# Designing a minibinder against an Rrf2 family regulator

Our target was an Rrf2 family transcriptional regulator from the Parcubacteria group.

Target sequence: MKISKKSQYGLRAMVCLAKHYKKKEVCSTKLISEIEGIPFDFLEKIISQLERAKLVKGKKGVRGGYILSMPPKKISANDVVSVLEENKKPVNCALCARIKKCSSKNVWSKLNNSLNKTLNSIKLSDLI

Starting binder: HFRLDPREGREALQALRNFEGYIAFIRDAIANSSGRDKSRLLRGVREAERLVAMGRAMMKRISN

Co-folded model of the target and the binder:
Amino acid sequence: MKISKKSQYGLRAMVCLAKHYKKKEVCSTKLISEIEGIPFDFLEKIISQLERAKLVKGKKGVRGGYILSMPPKKISANDVVSVLEENKKPVNCALCARIKKCSSKNVWSKLNNSLNKTLNSIKLSDLI
Amino acid sequence: HFRLDPREGREALQALRNFEGYIAFIRDAIANSSGRDKSRLLRGVREAERLVAMGRAMMKRISN
């Protein structure tokens, strides 16, 4: 099984915005859809979710569109995935609590922490 | 004594599969980037791949 299309398209959209961030260029949903080959209606849903999470911000008007809310070096690939896969964590909170009570808790906790640390070390600025 | 019920096991394995797919996508994005620091980034990706593989093996051991 593969990562969801939502997360794949979301990361591509965020990298596209990161490329334009240095120039302070606003990207419309249509432009991102055309550049990245992402279905427009699906991209609208993705961007709406990213905006609610404050990873992107909208600008109104004829030249309206989206820009990253912060510099690409401050946004990790894990930040994007976490927003778009919010209900699909490696270990949910209830399972995590049960693991803490068993003899294998250190191994699983270490795995989860190391995964997050590794994915947090990859910034959007690294992917431009 | 620790034991996952079947639903918790399925959810954990699904999450690991999601991360595996995301890691593969990031590997491809690094390969297609113009960045100079690909070696460092790919080391991080290989570590993430190892951790997912360990997680799958561990989940197999604690699941029926």

Every structure here was a computed model of the two proteins together, and every outcome a prediction rather than a measurement.

## Round 1

With isoleucine 23 to valine, in the binder's first helix, predicted binding held steady. Both side chains rested against the target's Leu119, so the extra carbon of isoleucine appeared dispensable. The starting design remained our reference, the best so far and the basis for the next change.

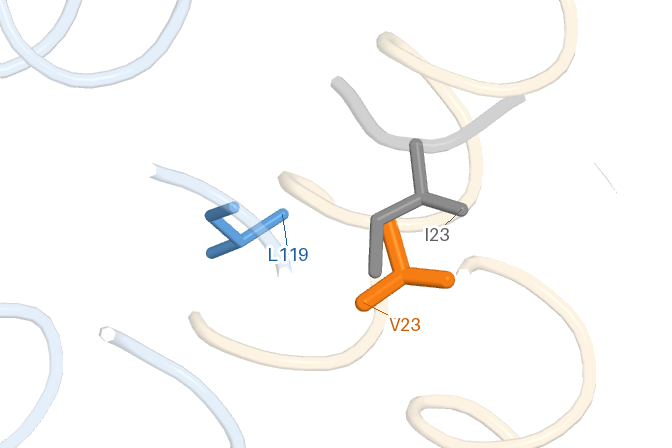
Isoleucine 23 to valine beside target Leu119, with the old side chain gray, the new one orange and target residues blue. Only one of the repeated predictions is pictured each time, with dashes for its possible hydrogen bonds; the text follows the consensus of the predictions, so the two can differ.

## Round 2

Changing glycine 21 to glutamate, also in the first helix, made the binder no better or worse in the predictions. Glycine had only grazed the target's Ile3, whereas glutamate lay against both Lys2 and Ile3. Contacts elsewhere came and went, perhaps offsetting that gain, and we kept glycine.

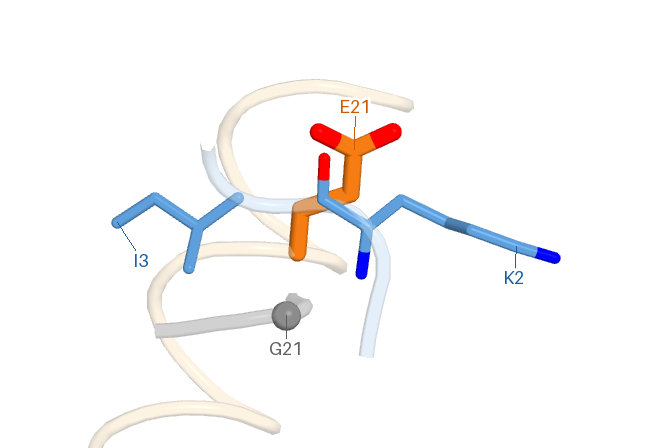
Glycine 21 to glutamate, with target Lys2 and Ile3.

## Round 3

Under aspartate 37 to valine, in the second helix, the modelled interface became far stronger. Aspartate had made no lasting contact, but valine settled against the target's Asp126. Removing a negative charge near another carboxylate plausibly helped.

The whole binder also shifted, and its Asn18 gained a hydrogen bond to the backbone of target Pro90, so the benefit may not have been purely local. This design became the reference.

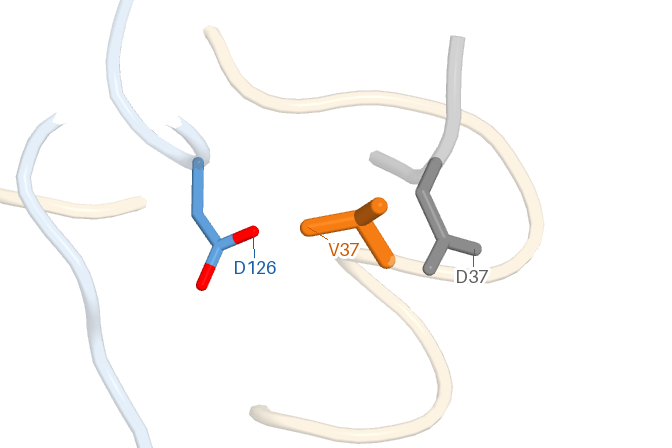
Aspartate 37 to valine, with target Asp126.

## Round 4

With leucine 41 to glutamate, a turn further along, predicted binding weakened sharply. Glutamate preserved leucine's contacts with target Ser121 and Ile122, and even added a hydrogen bond to Ser121. Why was that not enough? Probably because drawing a charge out of water and placing it against isoleucine cost more than the bond repaid. The reference stood.

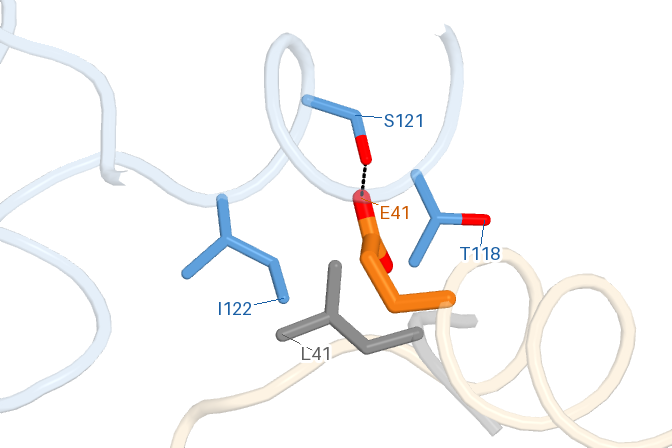
Leucine 41 to glutamate, with target Thr118, Ser121 and Ile122.

## Round 5

Near the binder's C-terminus, isoleucine 62 to leucine made no real difference to how well it was expected to bind. Neither side chain consistently reached the target, which fitted a neutral exchange between similar residues. We kept isoleucine.

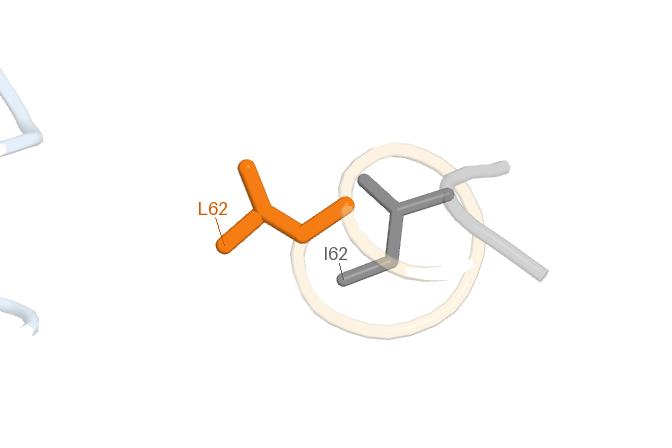
Isoleucine 62 to leucine, with no target residue near enough to show.

## Round 6

Under valine 45 to leucine, in the second helix, the computed interface became far weaker. Valine had merely brushed target Thr118, and leucine found no stable partner. Farther away, binder Ser33 lost its hydrogen bond to the backbone of target Asp126, while binder Met58 and Met59 let go of target Val107 and Trp108, respectively. The larger side chain may have disturbed how the binder's helices fitted together. Valine stayed.

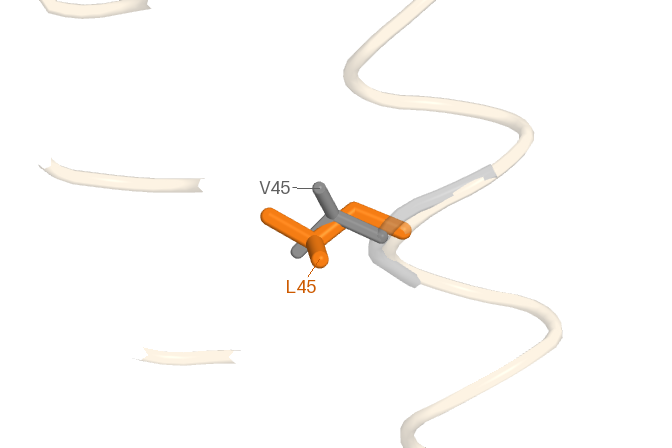
Valine 45 to leucine, with no target residue within drawing range.

## Round 7

With leucine 16 to asparagine, in the first helix, modelled binding weakened. Leucine had pressed against target Trp108, which asparagine hardly reached. A short polar amide was presumably a poor substitute for hydrocarbon against that broad aromatic ring, and we retained leucine.

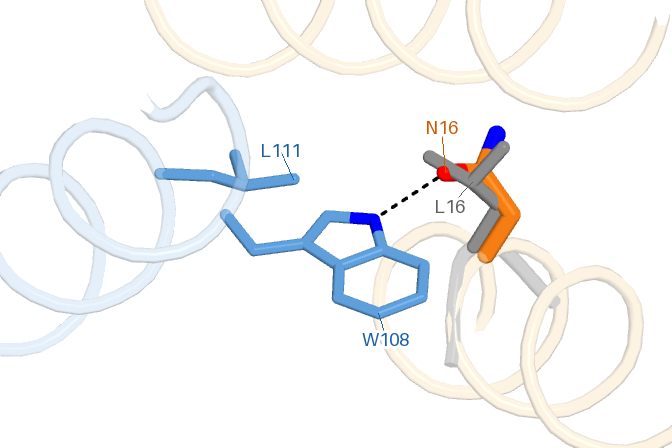
Leucine 16 to asparagine, with target Trp108 and Leu111.

## Round 8

Changing valine 37 to arginine made the design a much worse predicted binder. Yet arginine stayed against target Asp126 and formed a salt bridge with it, so the contacts did not explain the loss. Since valine had now beaten residues of both charges, this position seemed to prefer something compact and nonpolar. The reference kept valine.

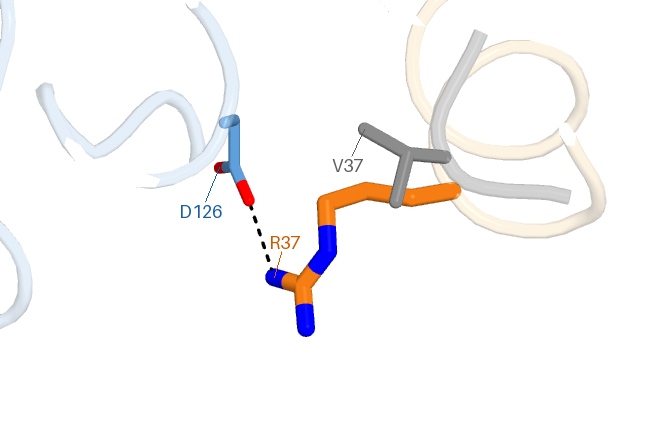
Valine 37 to arginine, with target Asp126.

## Round 9

Under phenylalanine 19 to isoleucine, the predicted interface became weaker. From the first helix, the ring had spanned the target's Pro90, Val91, Trp108, Leu111, Asn112 and Leu115, bridging a loop and a helix. Isoleucine held only Val91 and Leu111. Being hydrophobic was apparently not enough without the ring's reach, and phenylalanine stayed.

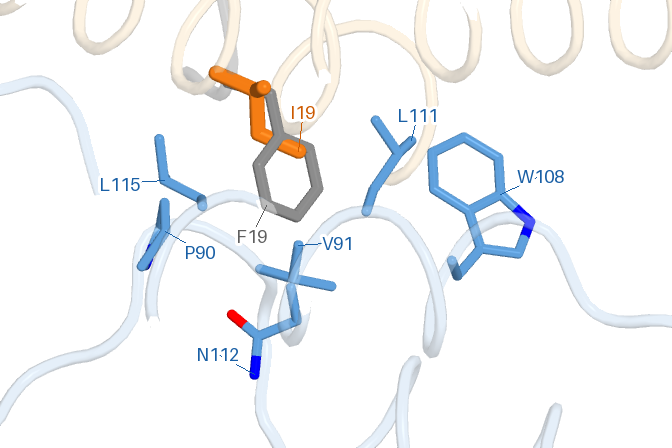
Phenylalanine 19 to isoleucine, among target Pro90, Val91, Trp108, Leu111, Asn112 and Leu115.

## Round 10

With asparagine 18 to valine, next door, computed binding fell steeply. Asparagine had touched target Met1, Lys2 and Pro90 and hydrogen-bonded to the Pro90 backbone. Valine, whose side chain cannot make that bond, kept only the packing against Pro90. The amide likely anchored the first helix beside the target's N-terminus, and we left it in place.

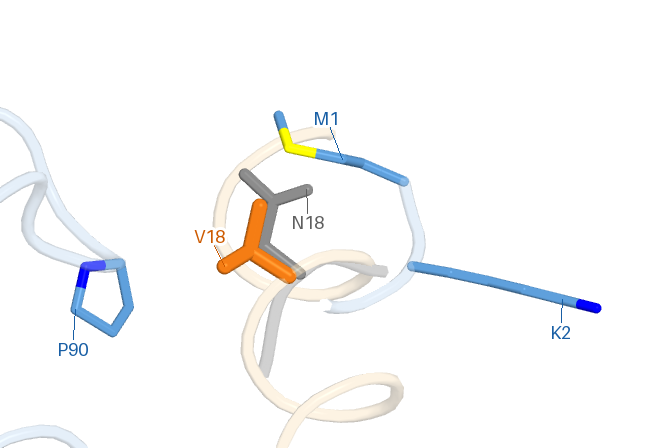
Asparagine 18 to valine, with target Met1, Lys2 and Pro90.

## Round 11

In the binder's opening loop, phenylalanine 2 to leucine left it binding about as well in the models. The ring had lain on target Ile99 and Ser103, while leucine met Cys102 instead, and binder Arg3 gained a backbone hydrogen bond to target Arg98. The loop seemed able to trade one arrangement for another. The reference was unchanged.

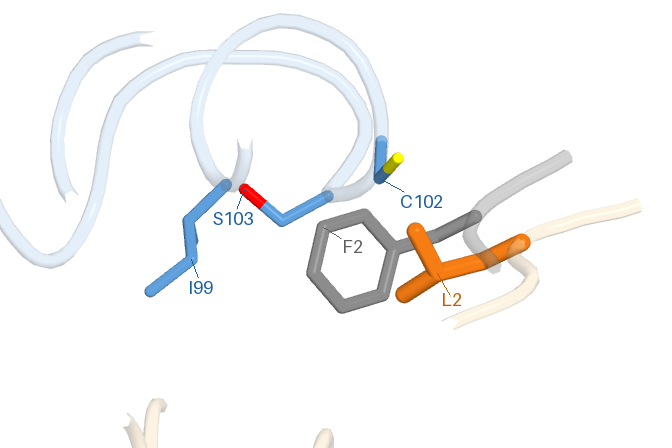
Phenylalanine 2 to leucine, with target Ile99, Cys102 and Ser103.

## Round 12

Under valine 45 to aspartate, the interface was predicted to become far weaker. The binder could not be placed reliably, so we had no new contacts to compare with valine's light touch on target Thr118. Together with the leucine result, this suggested that valine supported the binder's own shape, which extra bulk or charge could upset. We again kept valine.

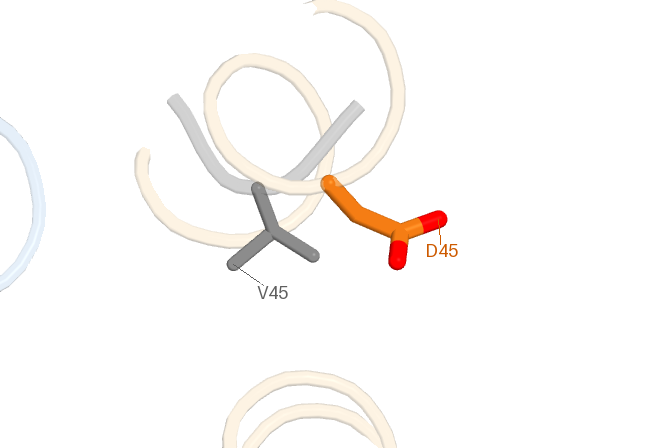
Valine 45 to aspartate, with no target residue close enough to appear.

## Round 13

With glycine 55 to methionine, in the second helix, expected binding declined. Glycine had skimmed target Val107 and Trp108, and methionine engaged both, along with Ser104. However, binder Met58 moved from target Val107 to Ser104, and binder Met59 lost target Trp108. The added bulk probably displaced its neighbors, and glycine stayed.

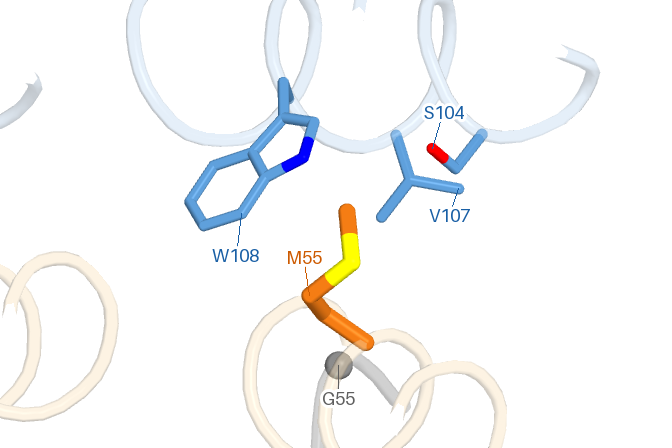
Glycine 55 to methionine, with target Ser104, Val107 and Trp108.

## Round 14

Changing leucine 41 to valine made the design bind better in the predictions. Valine kept leucine's contact with target Ile122 but gave up Ser121. Meanwhile, binder Arg40 gained a hydrogen bond to that serine's backbone, and binder Phe2 reached target Trp108. A shorter side chain, still nonpolar unlike glutamate, may have let the helix seat more comfortably. This became the reference.

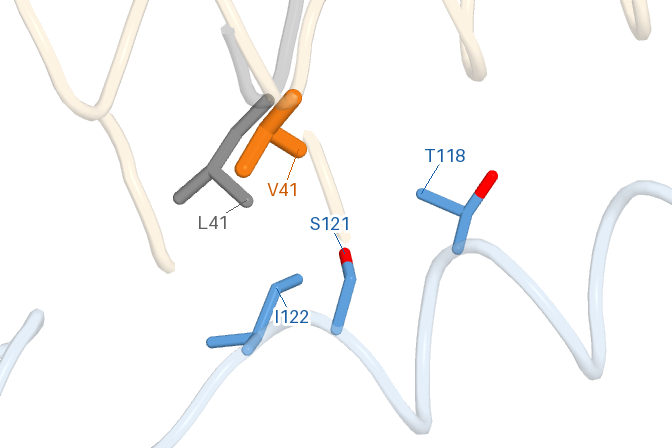
Leucine 41 to valine, with target Thr118, Ser121 and Ile122.

## Round 15

Under alanine 48 to serine, midway along the second helix, the modelled interface became neither stronger nor weaker. Serine maintained alanine's contact with target Leu115 and added a hydrogen bond to Ser114. That bond perhaps only replaced those the hydroxyl would have made with water. We stayed with alanine.

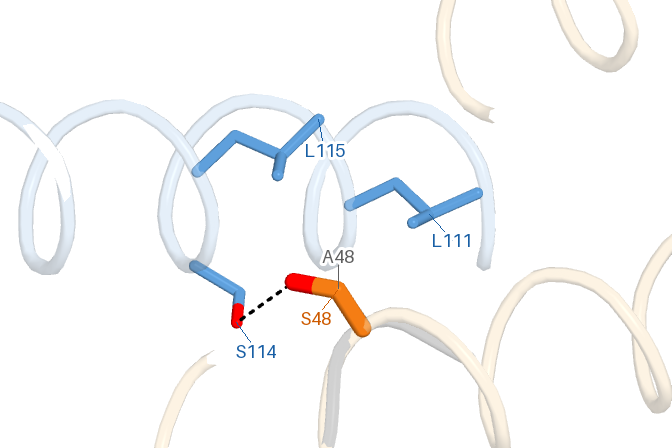
Alanine 48 to serine, with target Leu111, Ser114 and Leu115.

## Round 16

With alanine 29 to glycine, late in the first helix, predicted binding weakened greatly. Alanine had lightly touched target Leu11 and Leu127, and glycine grazed only Leu127. At a distance, binder Phe2 lost target Trp108, binder Ala12 lost its backbone hydrogen bond to that tryptophan, and binder Asn18 lost target Lys2. Glycine's flexibility may have loosened the helix, so alanine remained.

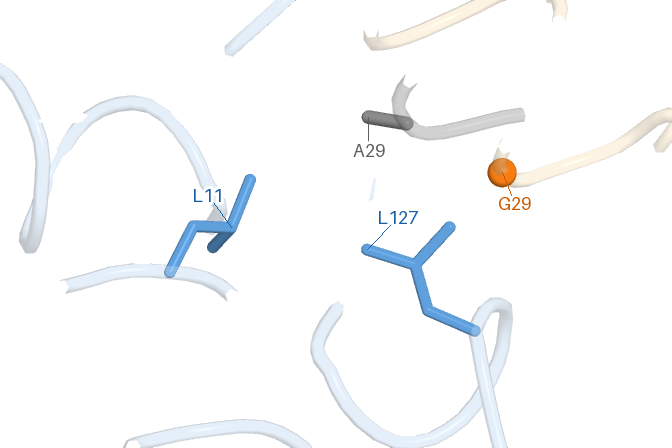
Alanine 29 to glycine, with target Leu11 and Leu127.

## Round 17

Back in the opening loop, arginine 3 to lysine made the binder's computed grip no different. Both residues hydrogen-bonded to target Arg98 through their backbone, which likely explained why swapping one positive side chain for another mattered little. We kept arginine.

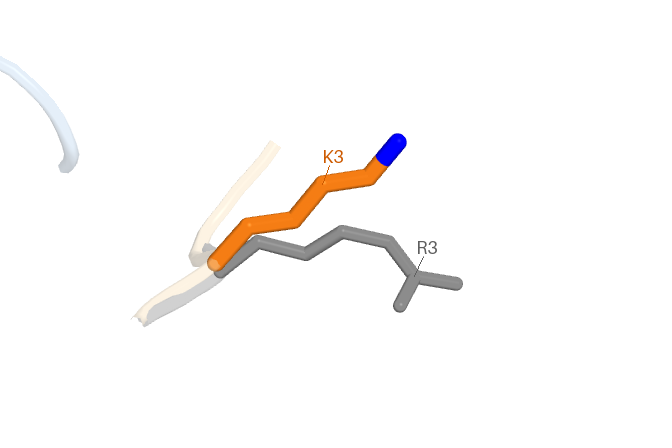
Arginine 3 to lysine, with no target residue near enough to be drawn.

## What the predictions favored

The best design came from round 14. It carried aspartate 37 to valine and leucine 41 to valine, and was predicted to bind far better than the start, with a confidently modelled interface.

Final binder: HFRLDPREGREALQALRNFEGYIAFIRDAIANSSGRVKSRVLRGVREAERLVAMGRAMMKRISN

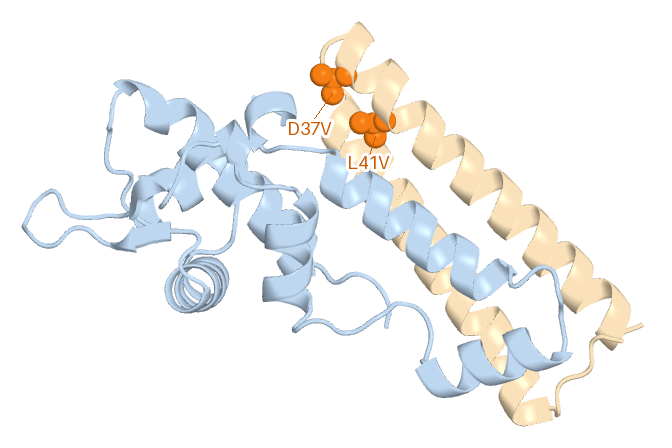
The whole final complex, with the target pale blue, the binder pale orange and the changed side chains, Val37 and Val41, as orange spheres.

So what did this target want? Along the binder's first helix, the predictions favored an aromatic ring at 19 to span the target's surface from Pro90 to Leu115, a hydrophobic leucine at 16 against target Trp108, and an amide at 18 to bond with the target's backbone. Along the second, they favored compact nonpolar side chains at 37 and 41, facing target Asp126 and Ile122. They also favored keeping binder Ala29, Val45 and Gly55, despite their faint contacts, while positions 2, 3, 21, 23, 48 and 62 tolerated the substitutions tried.

The models argued against charge at binder positions 37, 41 and 45, extra bulk at 45 and 55, and glycine at 29. Throughout, they seemed to reward a side chain that fitted its space more than one that simply added a hydrogen bond or salt bridge.